User: A tryptophan sits beside an arginine-rich patch on my target, ribosomal RNA small subunit methyltransferase G from Parenemella sanctibonifatiensis. How does this 93-residue minibinder meet that site?

Target: MSEPVQPAGLGESEARSRVLATAGEHAELLEAYASVLVDRGIEWGLIGPREGGRIWERHLLNCAGLAELVSPDARVGDVGSGAGLPGLVLAIQRPDVTVVLIESLLRRTTFLQGVVDELGLANVEVVRSRAEDLPADQAGFHVVTCRAVAGLDKLLTWCLPLLSPTGELLALKGERARGELAVCASWLRQEGWAGDVVPALVAGEDVTSIVRIRSAR

Starting binder: DDFDWDSPEEFLNQLEEAIEDGVDSPAERERALRIMMRILRFTRAQAEDFFNRAVDAILKITMKGGMAGKLARYFEEIGRSEEELYRLIREAQ

Structure prediction before any mutation:
Amino acid sequence: MSEPVQPAGLGESEARSRVLATAGEHAELLEAYASVLVDRGIEWGLIGPREGGRIWERHLLNCAGLAELVSPDARVGDVGSGAGLPGLVLAIQRPDVTVVLIESLLRRTTFLQGVVDELGLANVEVVRSRAEDLPADQAGFHVVTCRAVAGLDKLLTWCLPLLSPTGELLALKGERARGELAVCASWLRQEGWAGDVVPALVAGEDVTSIVRIRSAR
Amino acid sequence: DDFDWDSPEEFLNQLEEAIEDGVDSPAERERALRIMMRILRFTRAQAEDFFNRAVDAILKITMKGGMAGKLARYFEEIGRSEEELYRLIREAQ
Repeated sequence: MSEPVQPAGLGESEARSRVLATAGEHAELLEAYASVLVDRGIEWGLIGPREGGRIWERHLLNCAGLAELVSPDARVGDVGSGAGLPGLVLAIQRPDVTVVLIESLLRRTTFLQGVVDELGLANVEVVRSRAEDLPADQAGFHVVTCRAVAGLDKLLTWCLPLLSPTGELLALKGERARGELAVCASWLRQEGWAGDVVPALVAGEDVTSIVRIRSAR
Repeated sequence: DDFDWDSPEEFLNQLEEAIEDGVDSPAERERALRIMMRILRFTRAQAEDFFNRAVDAILKITMKGGMAGKLARYFEEIGRSEEELYRLIREAQ
């Protein structure tokens, strides 16, 4: 059985161009990271074997709009970082931001540390921990972000305790954002949280939706 | 043995965590074996064999295809299919 034709589509090439535009002088670091994802990311089982030809369109584009929502000099926690998405994209785009990659699996934290070392990313720390086990003195983030597959209700329990008093959660959810937020709305209100859905924009184009949660005060 | 997953990917991530925890904890090892026997219908010998292979792969930081790939290959090695693997995971949700 022959495989479908996989042309060098305008989707992957266009996605790459838009993402690189977000990094300015750091575009070469994004290219290097993308190459690591396609090669070592697949080899170590962090990226699916069929995803290498669409790494920009499927993974990097959706992460690239987060940076515009992050305040200057913020300390950011990336919960369930996996192959470093979205945290490493943010760290490359915004050298002023401190990014803490939080992952529980040895394979994943070893991969992440290798990328950080190879790319010389001085603004990234890799922490091997479950989110619920992170000591309070290592938390207190201005932003917690995630692109994990878990439902929003689970993400809230893992991420909200990690926030500073004025911090916010930015969860990359895409088209499920409004529905998942609606399911959690009553609990959020009861517990003193405000939630909304904001677009992640790349070059002015809406590429995905982010659930934003912050204190209602 | 209180895995809680909404997708096969979540199950596979939780299994890898349990196997990692089981490297230095006999209780966590037993939990991982019990999950594999109950959910994946492994015999105890199969669960122990897979556990040891998975630990070795984890310590060497080489697991092409991840836990999903390793389990799929093991199912085929013991005469079962990748389709059955995912069916069992979904049925036990």

Reply: All structures here are predicted, and every verdict on binding is computed from their interfaces rather than measured.

The binder's first helix offers an acidic face. Its E16 pairs with target R107, E17 and D21 with target R130, and E20 with target R128, while N13 hydrogen-bonds to target R108. Binder D4, D6 and E10 gather around target K154. In a later binder loop, I61 rests against the target's tryptophan, W44, and K64 makes a backbone hydrogen bond with target E43.

User: What does D4S/E17P do to the binder?

Reply: Computed binding goes down sharply. In the starting design, the backbone of D4 bonds to target K154, and E17 engages target S104, L105 and R130. The variant has no reliable placement, so its contacts are unknown. Proline removes a charge and may distort the first helix, but the two mutations cannot be judged separately.

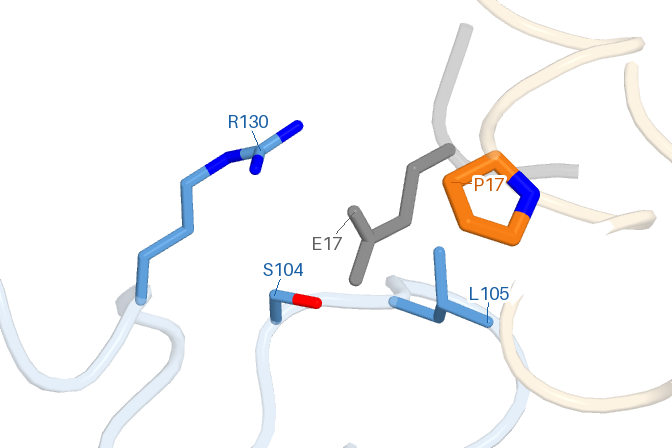
Binder E17P near target S104, L105 and R130, with the old side chain gray, the new one orange and target residues blue. Each close-up shows one of several predicted models, with close polar atoms joined by dashes; the text goes by what most predictions agree on, which may be fewer bonds.

User: How about E10R/G65I?

Reply: It is a poorer predicted binder than the start, with no dependable pose. E10 lies against target A150 and pairs with K154, which arginine could repel. G65 only grazes target I42 and G45, though isoleucine might restrict its loop. Either could contribute.

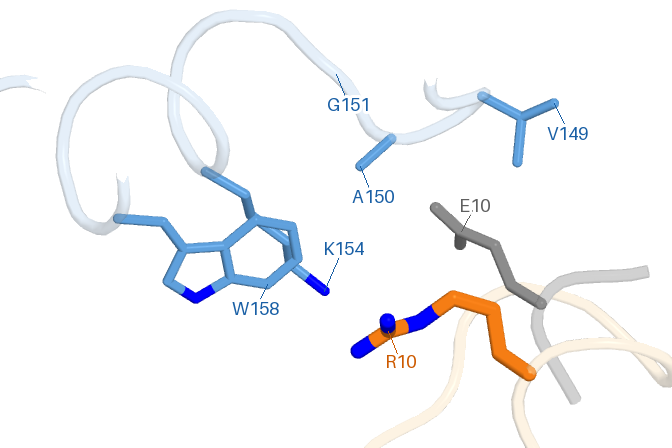
Binder E10R beside target A150, K154 and W158.

User: And D4Q/E9F/E16Q?

Reply: Predicted affinity is much lower than at the start. Three acids disappear: D4 near target K154, E9 against target V149, and E16, the partner of target R107. The variant's position is uncertain, but less negative charge plausibly suits this basic surface poorly.

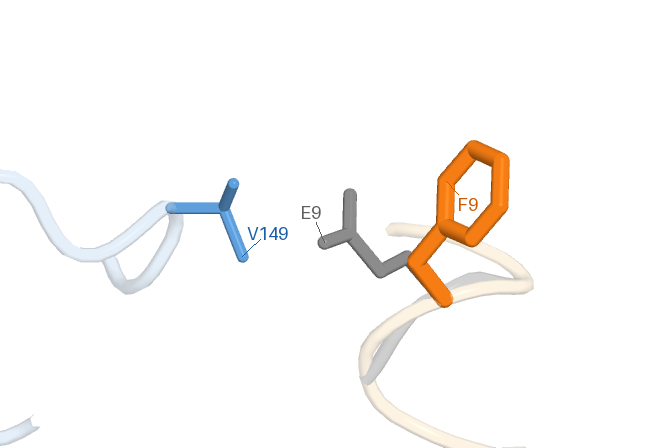
Binder E9F near target V149, with the variant laid onto the earlier design's pose.

User: What happens with D6M/M67I?

Reply: Predicted affinity decreases from the start. Methionine cannot keep the salt bridge from D6 to target K154, while M67, in the fourth helix, originally just brushes target R107. No trustworthy pose emerges to show which change matters.

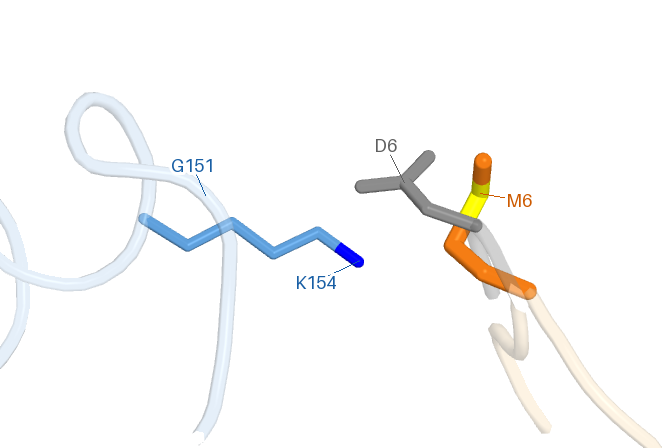
Binder D6M beside target G151 and K154.

User: What about E10I/N13M/E17W?

Reply: This is a far poorer predicted binder than the start. The original side chains make polar links to target K154, R108, S104 and R130. Their replacements are largely hydrophobic, probably a poor match for so many charges, though the variant cannot be placed with confidence.

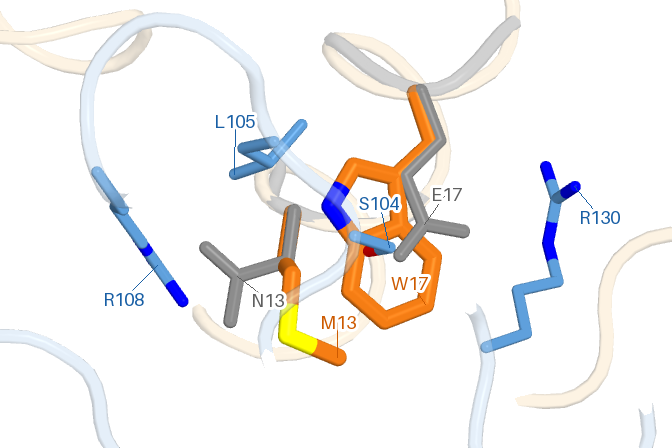
Binder E17W and N13M near target S104, L105, R108 and R130, with the variant laid onto the earlier design's pose.

User: How does D4I/E10R fare?

Reply: Computed binding goes down steeply, so the start remains the current lead. Both original residues contact target K154, and the new contacts are unresolved. Arginine may again oppose that lysine, but E10R never appears alone, so this is only an inference.

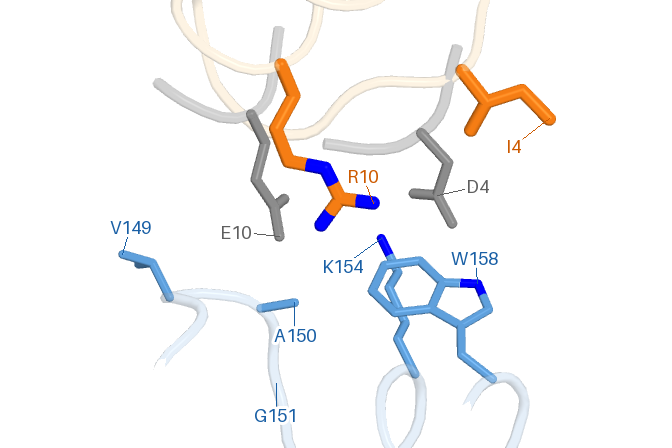
Binder E10R and D4I around target V149, A150, K154 and W158.

User: What does E20D do alone?

Reply: Predicted affinity is lower than at the start. Aspartate keeps the hydrogen bond to the backbone of target L106 and the salt bridge with target R128. Being one carbon shorter, it loses glutamate's packing against target L105 and L106. That loss may outweigh the new packing of binder E17 on target R130 and binder M63 on target R107.

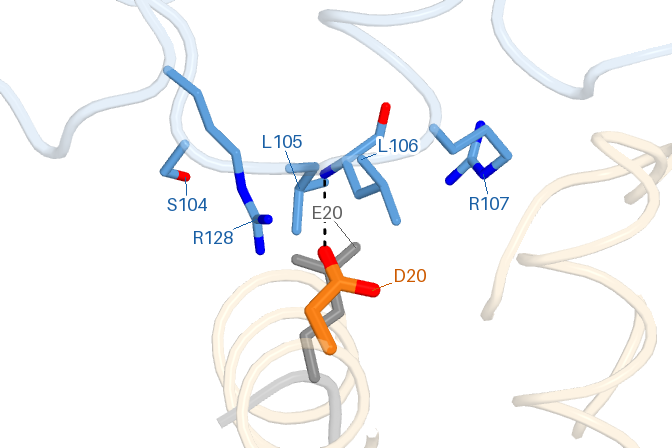
Binder E20D among target L105, L106 and R128.

User: And E20D/I61G?

Reply: Predicted affinity increases over the start, and this becomes the current lead, with both mutations carried forward. D20 holds the same two polar links, and binder M63 again meets target R107. Where I61 presses against target W44, L106 and T110, glycine only skims target E43 and W44.

Since E20D alone is unfavorable, I61G makes the difference in this background. Lost packing does not explain a gain, but glycine may let the loop settle more comfortably.

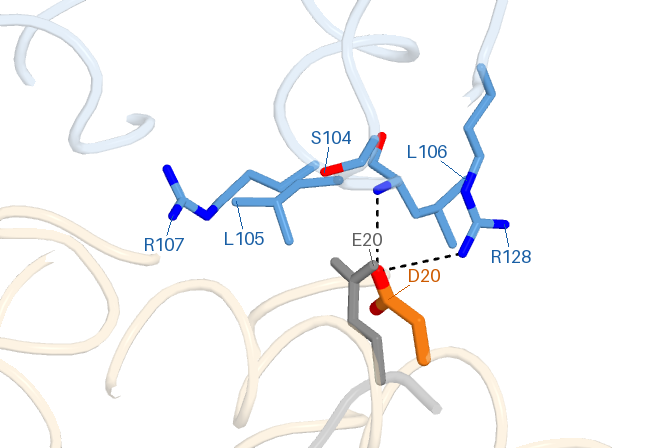
Binder E20D beside target S104, L105, L106, R107 and R128.

User: What does T62H/M63L/G66Y do to that lead?

Reply: Computed binding is about the same, so the mutations are not kept. M63 has backbone hydrogen bonds with target E43 and G45 and touches R107. Leucine loses those bonds but nestles against target W44, L106, R107 and T110. Binder positions 62 and 66 make little contact before or after.

Elsewhere, binder K64 trades its bond to target E43 for packing on W44, and binder D20 loses its salt bridge with target R128 while gaining contact with L106. The gains and losses may cancel.

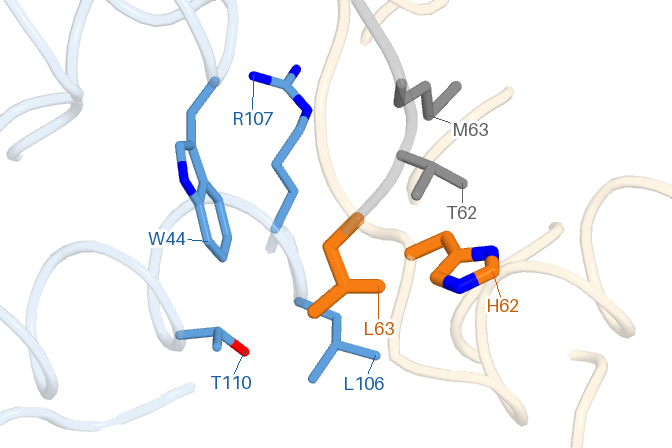
Binder M63L and T62H near target W44, L106, R107 and T110, with the old binder laid onto the new pose.

User: What about K70F?

Reply: It is a better predicted binder, and K70F joins the current lead. Neither side chain at this fourth-helix position steadily touches the target. Binder I58 gains packing against target R107, while binder E17 loses packing against target S104. Phenylalanine might adjust how the binder's helices sit together, but direct contacts do not explain the result.

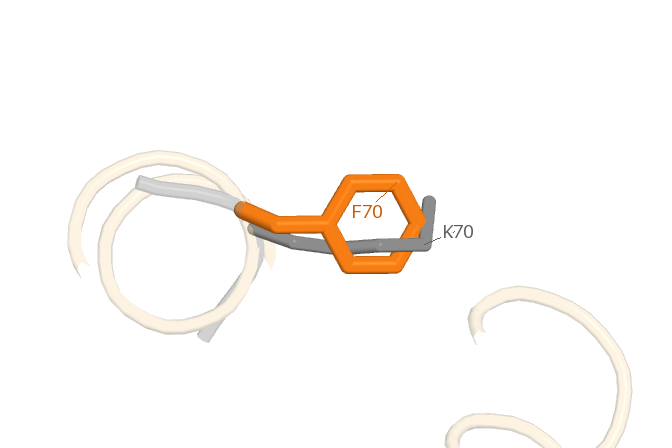
Binder K70F, with no target residue close enough to draw.

User: And L12F?

Reply: Predicted affinity is essentially unchanged, and the lead keeps L12. Although this position is in the first helix, neither residue makes lasting contact with the target.

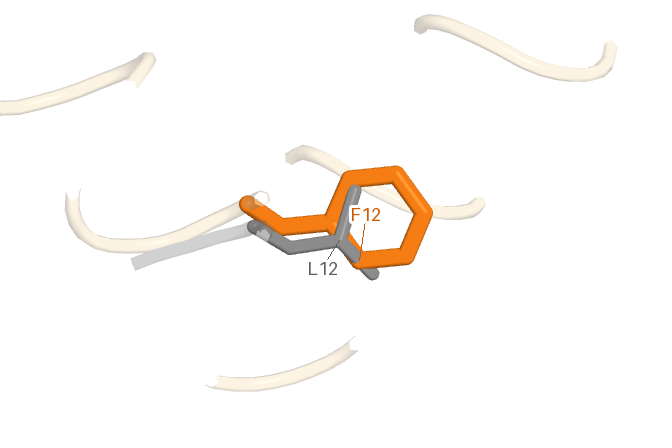
Binder L12F, with no target residue within drawing range.

User: What does D2S do?

Reply: Computed binding holds about level, so the lead stays as it is. This residue lies in the binder's opening loop and has no steady target partner as either aspartate or serine.

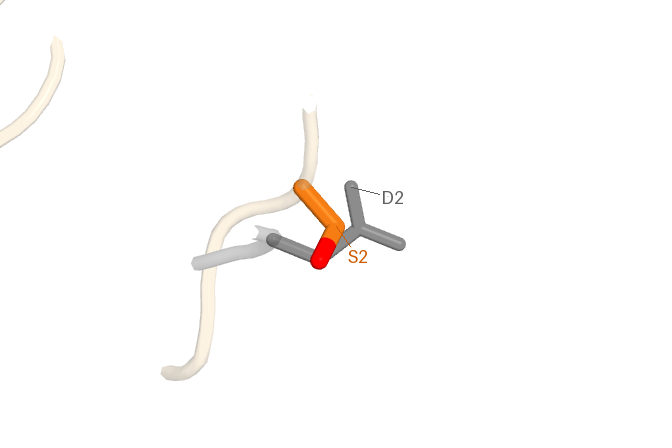
Binder D2S, with no target residue near enough to show.

User: How does E10L/K64L compare?

Reply: It is about as good a predicted binder as the current lead, and is not adopted. L10 gives up the salt bridge with target K154 and only grazes W158, and binder D6 loses its bridge to that lysine too. L64 drops the backbone bond with target E43 but touches P49 as well as I42.

Added packing, including binder E9 on target V149 and binder E17 on target S104 and R130, may compensate. The bridges to target K154 therefore seem dispensable in this setting.

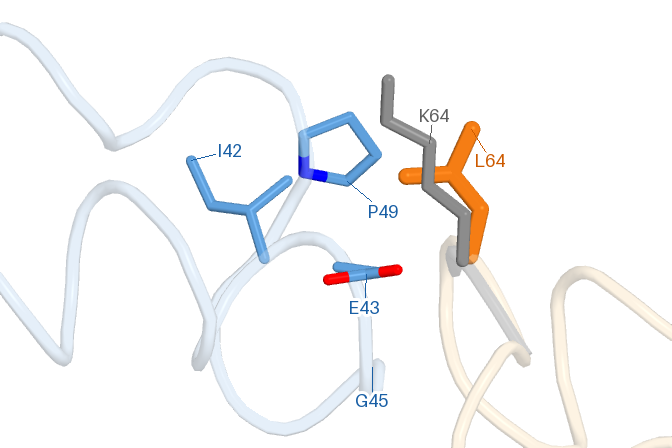
Binder K64L beside target I42, E43, G45 and P49.

User: What happens with E17M/G65I?

Reply: Predicted affinity decreases greatly relative to the lead. Methionine lies against target S104, L105 and R130, but lacks glutamate's hydrogen bond to the serine and salt bridge to the arginine. I65 loses glycine's faint target contacts, and binder M63 loses its backbone bond with target E43. Packing seems a poor substitute for the acid at position 17, though the loop mutation may share the blame.

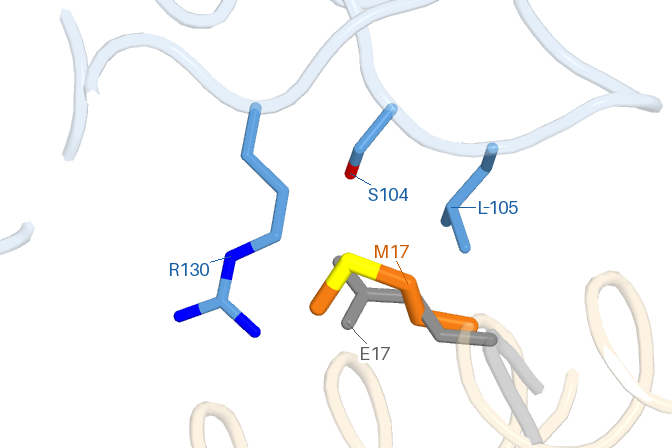
Binder E17M among target S104, L105 and R130.

User: And D20S?

Reply: Computed binding goes down a long way from the lead. Serine hydrogen-bonds to target R128 and the backbone of target S104 and L106, but cannot reproduce aspartate's salt bridge with that arginine.

The pose also shifts. Binder D24 now pairs with target R128 and binder D21 with target R130, while both bridges to target K154 and the bond from binder E17 to target S104 vanish. An acid at position 20 may help keep the whole helix aligned.

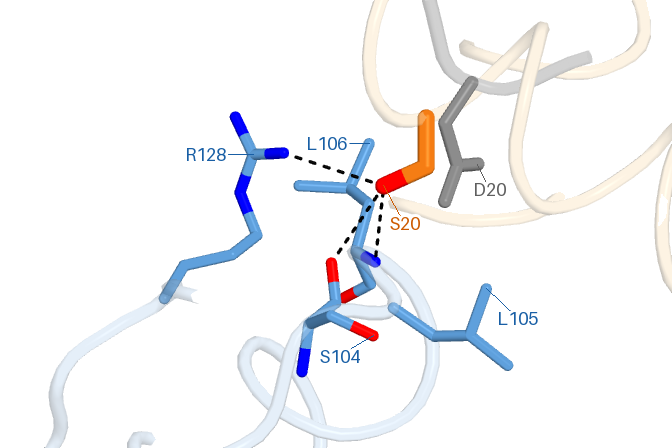
Binder D20S near target S104, L105, L106 and R128.

User: What about G61L/M63F?

Reply: The variant is a much poorer predicted binder than the lead. L61 packs against target W44 and T110, where glycine makes little contact. F63 still touches target R107 but lacks methionine's backbone bond with target E43. Binder I58 and K64 also lose their packing on target R107 and I42, respectively. Bulk at position 61 may hinder the loop, consistent with I61G, but M63F could contribute too.

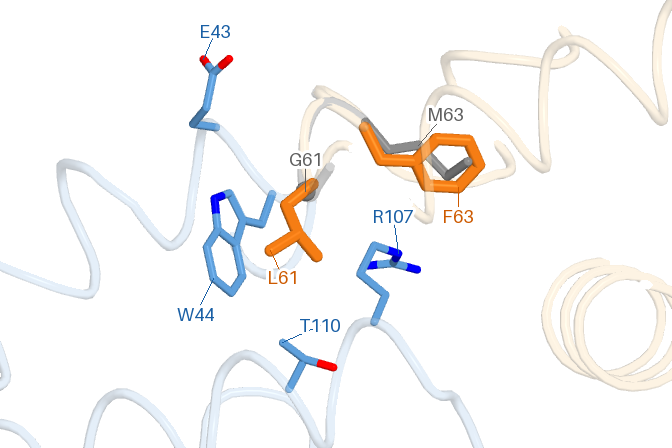
Binder M63F and G61L near target E43, W44, R107 and T110.

User: How does N13Q/D20F/G66A fare?

Reply: Predicted affinity is far lower than the lead's, and no convincing pose emerges. N13 and G66 touch the target only lightly in the lead, whereas D20 holds target L106 and R128. Losing that acid is a plausible cause, given D20S, although this variant does not isolate it.

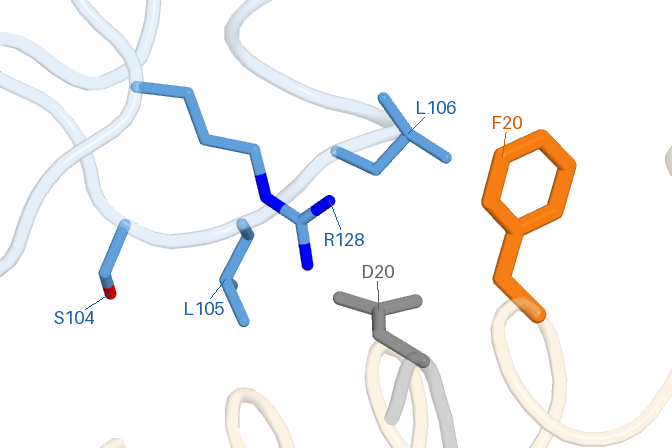
Binder D20F beside target S104, L105, L106 and R128.

User: And D2S/N13D/V23P?

Reply: Computed binding goes up, and all three mutations enter the current lead. N13 only brushes target L105 and R108, while the similarly sized aspartate forms a salt bridge with that arginine. Binder D21 also gains a bridge to target R128.

Binder positions 2 and 23 have no steady target contact before or after, and D2S alone is neutral. The new charge pair at position 13 is an appealing explanation, but V23P might also help by reshaping the end of the first helix.

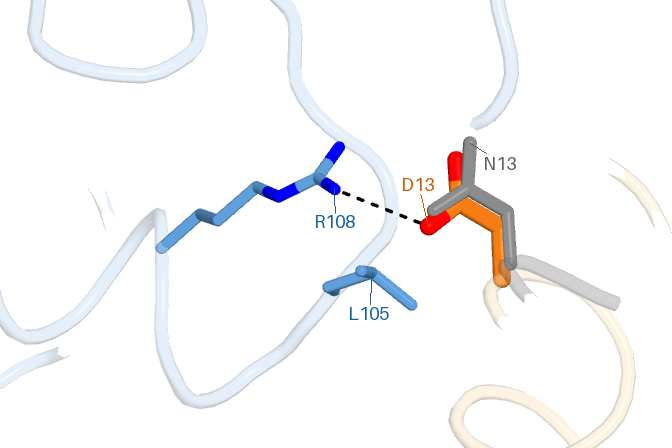
Binder N13D beside target L105 and R108.

User: Which design comes out best overall?

Reply: The one carrying D2S/N13D/E20D/V23P/I61G/K70F. It is a far better predicted binder than the start, with a confidently modelled interface.

Final binder: DSFDWDSPEEFLDQLEEAIDDGPDSPAERERALRIMMRILRFTRAQAEDFFNRAVDAILKGTMKGGMAGFLARYFEEIGRSEEELYRLIREAQ

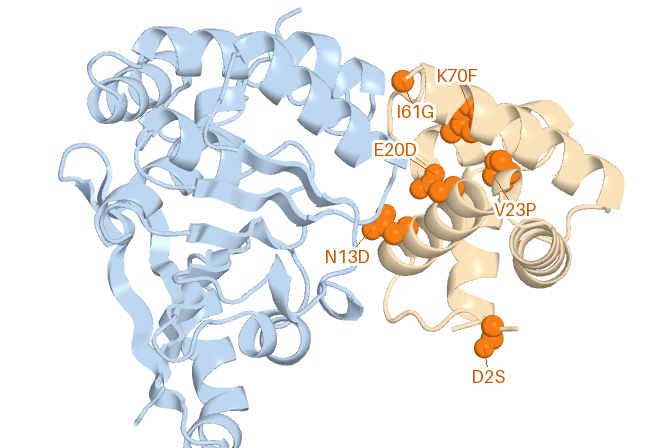
The whole final complex, with the target pale blue, the binder pale orange and side chains that differ from the start as orange spheres.

User: What does this target want from a binder?

Reply: The predictions favor an acidic helix facing the target's arginines: binder D13 with target R108, E16 with R107, E17 with R130, and D20 and D21 with R128. The evidence is clearest for an acid at position 20, which also bonds to the backbone of target L106. Binder D6 and E10 pair with target K154, though other contacts appear able to replace those links.

They also favor a second contact area, where hydrophobic binder I58 and M63 rest against target R107, binder K64 lies against target I42 and P49, and the loop's backbone bonds to target E43 and G45. Glycine is preferred at binder position 61, as is phenylalanine at 70, away from direct contact.

They disfavor removing the acid at binder position 20. Judging from combined mutations, they also argue against proline or hydrophobic residues at 17, arginine at 10, bulky side chains at 61 or 65, and stripping several acids from the face that meets the target.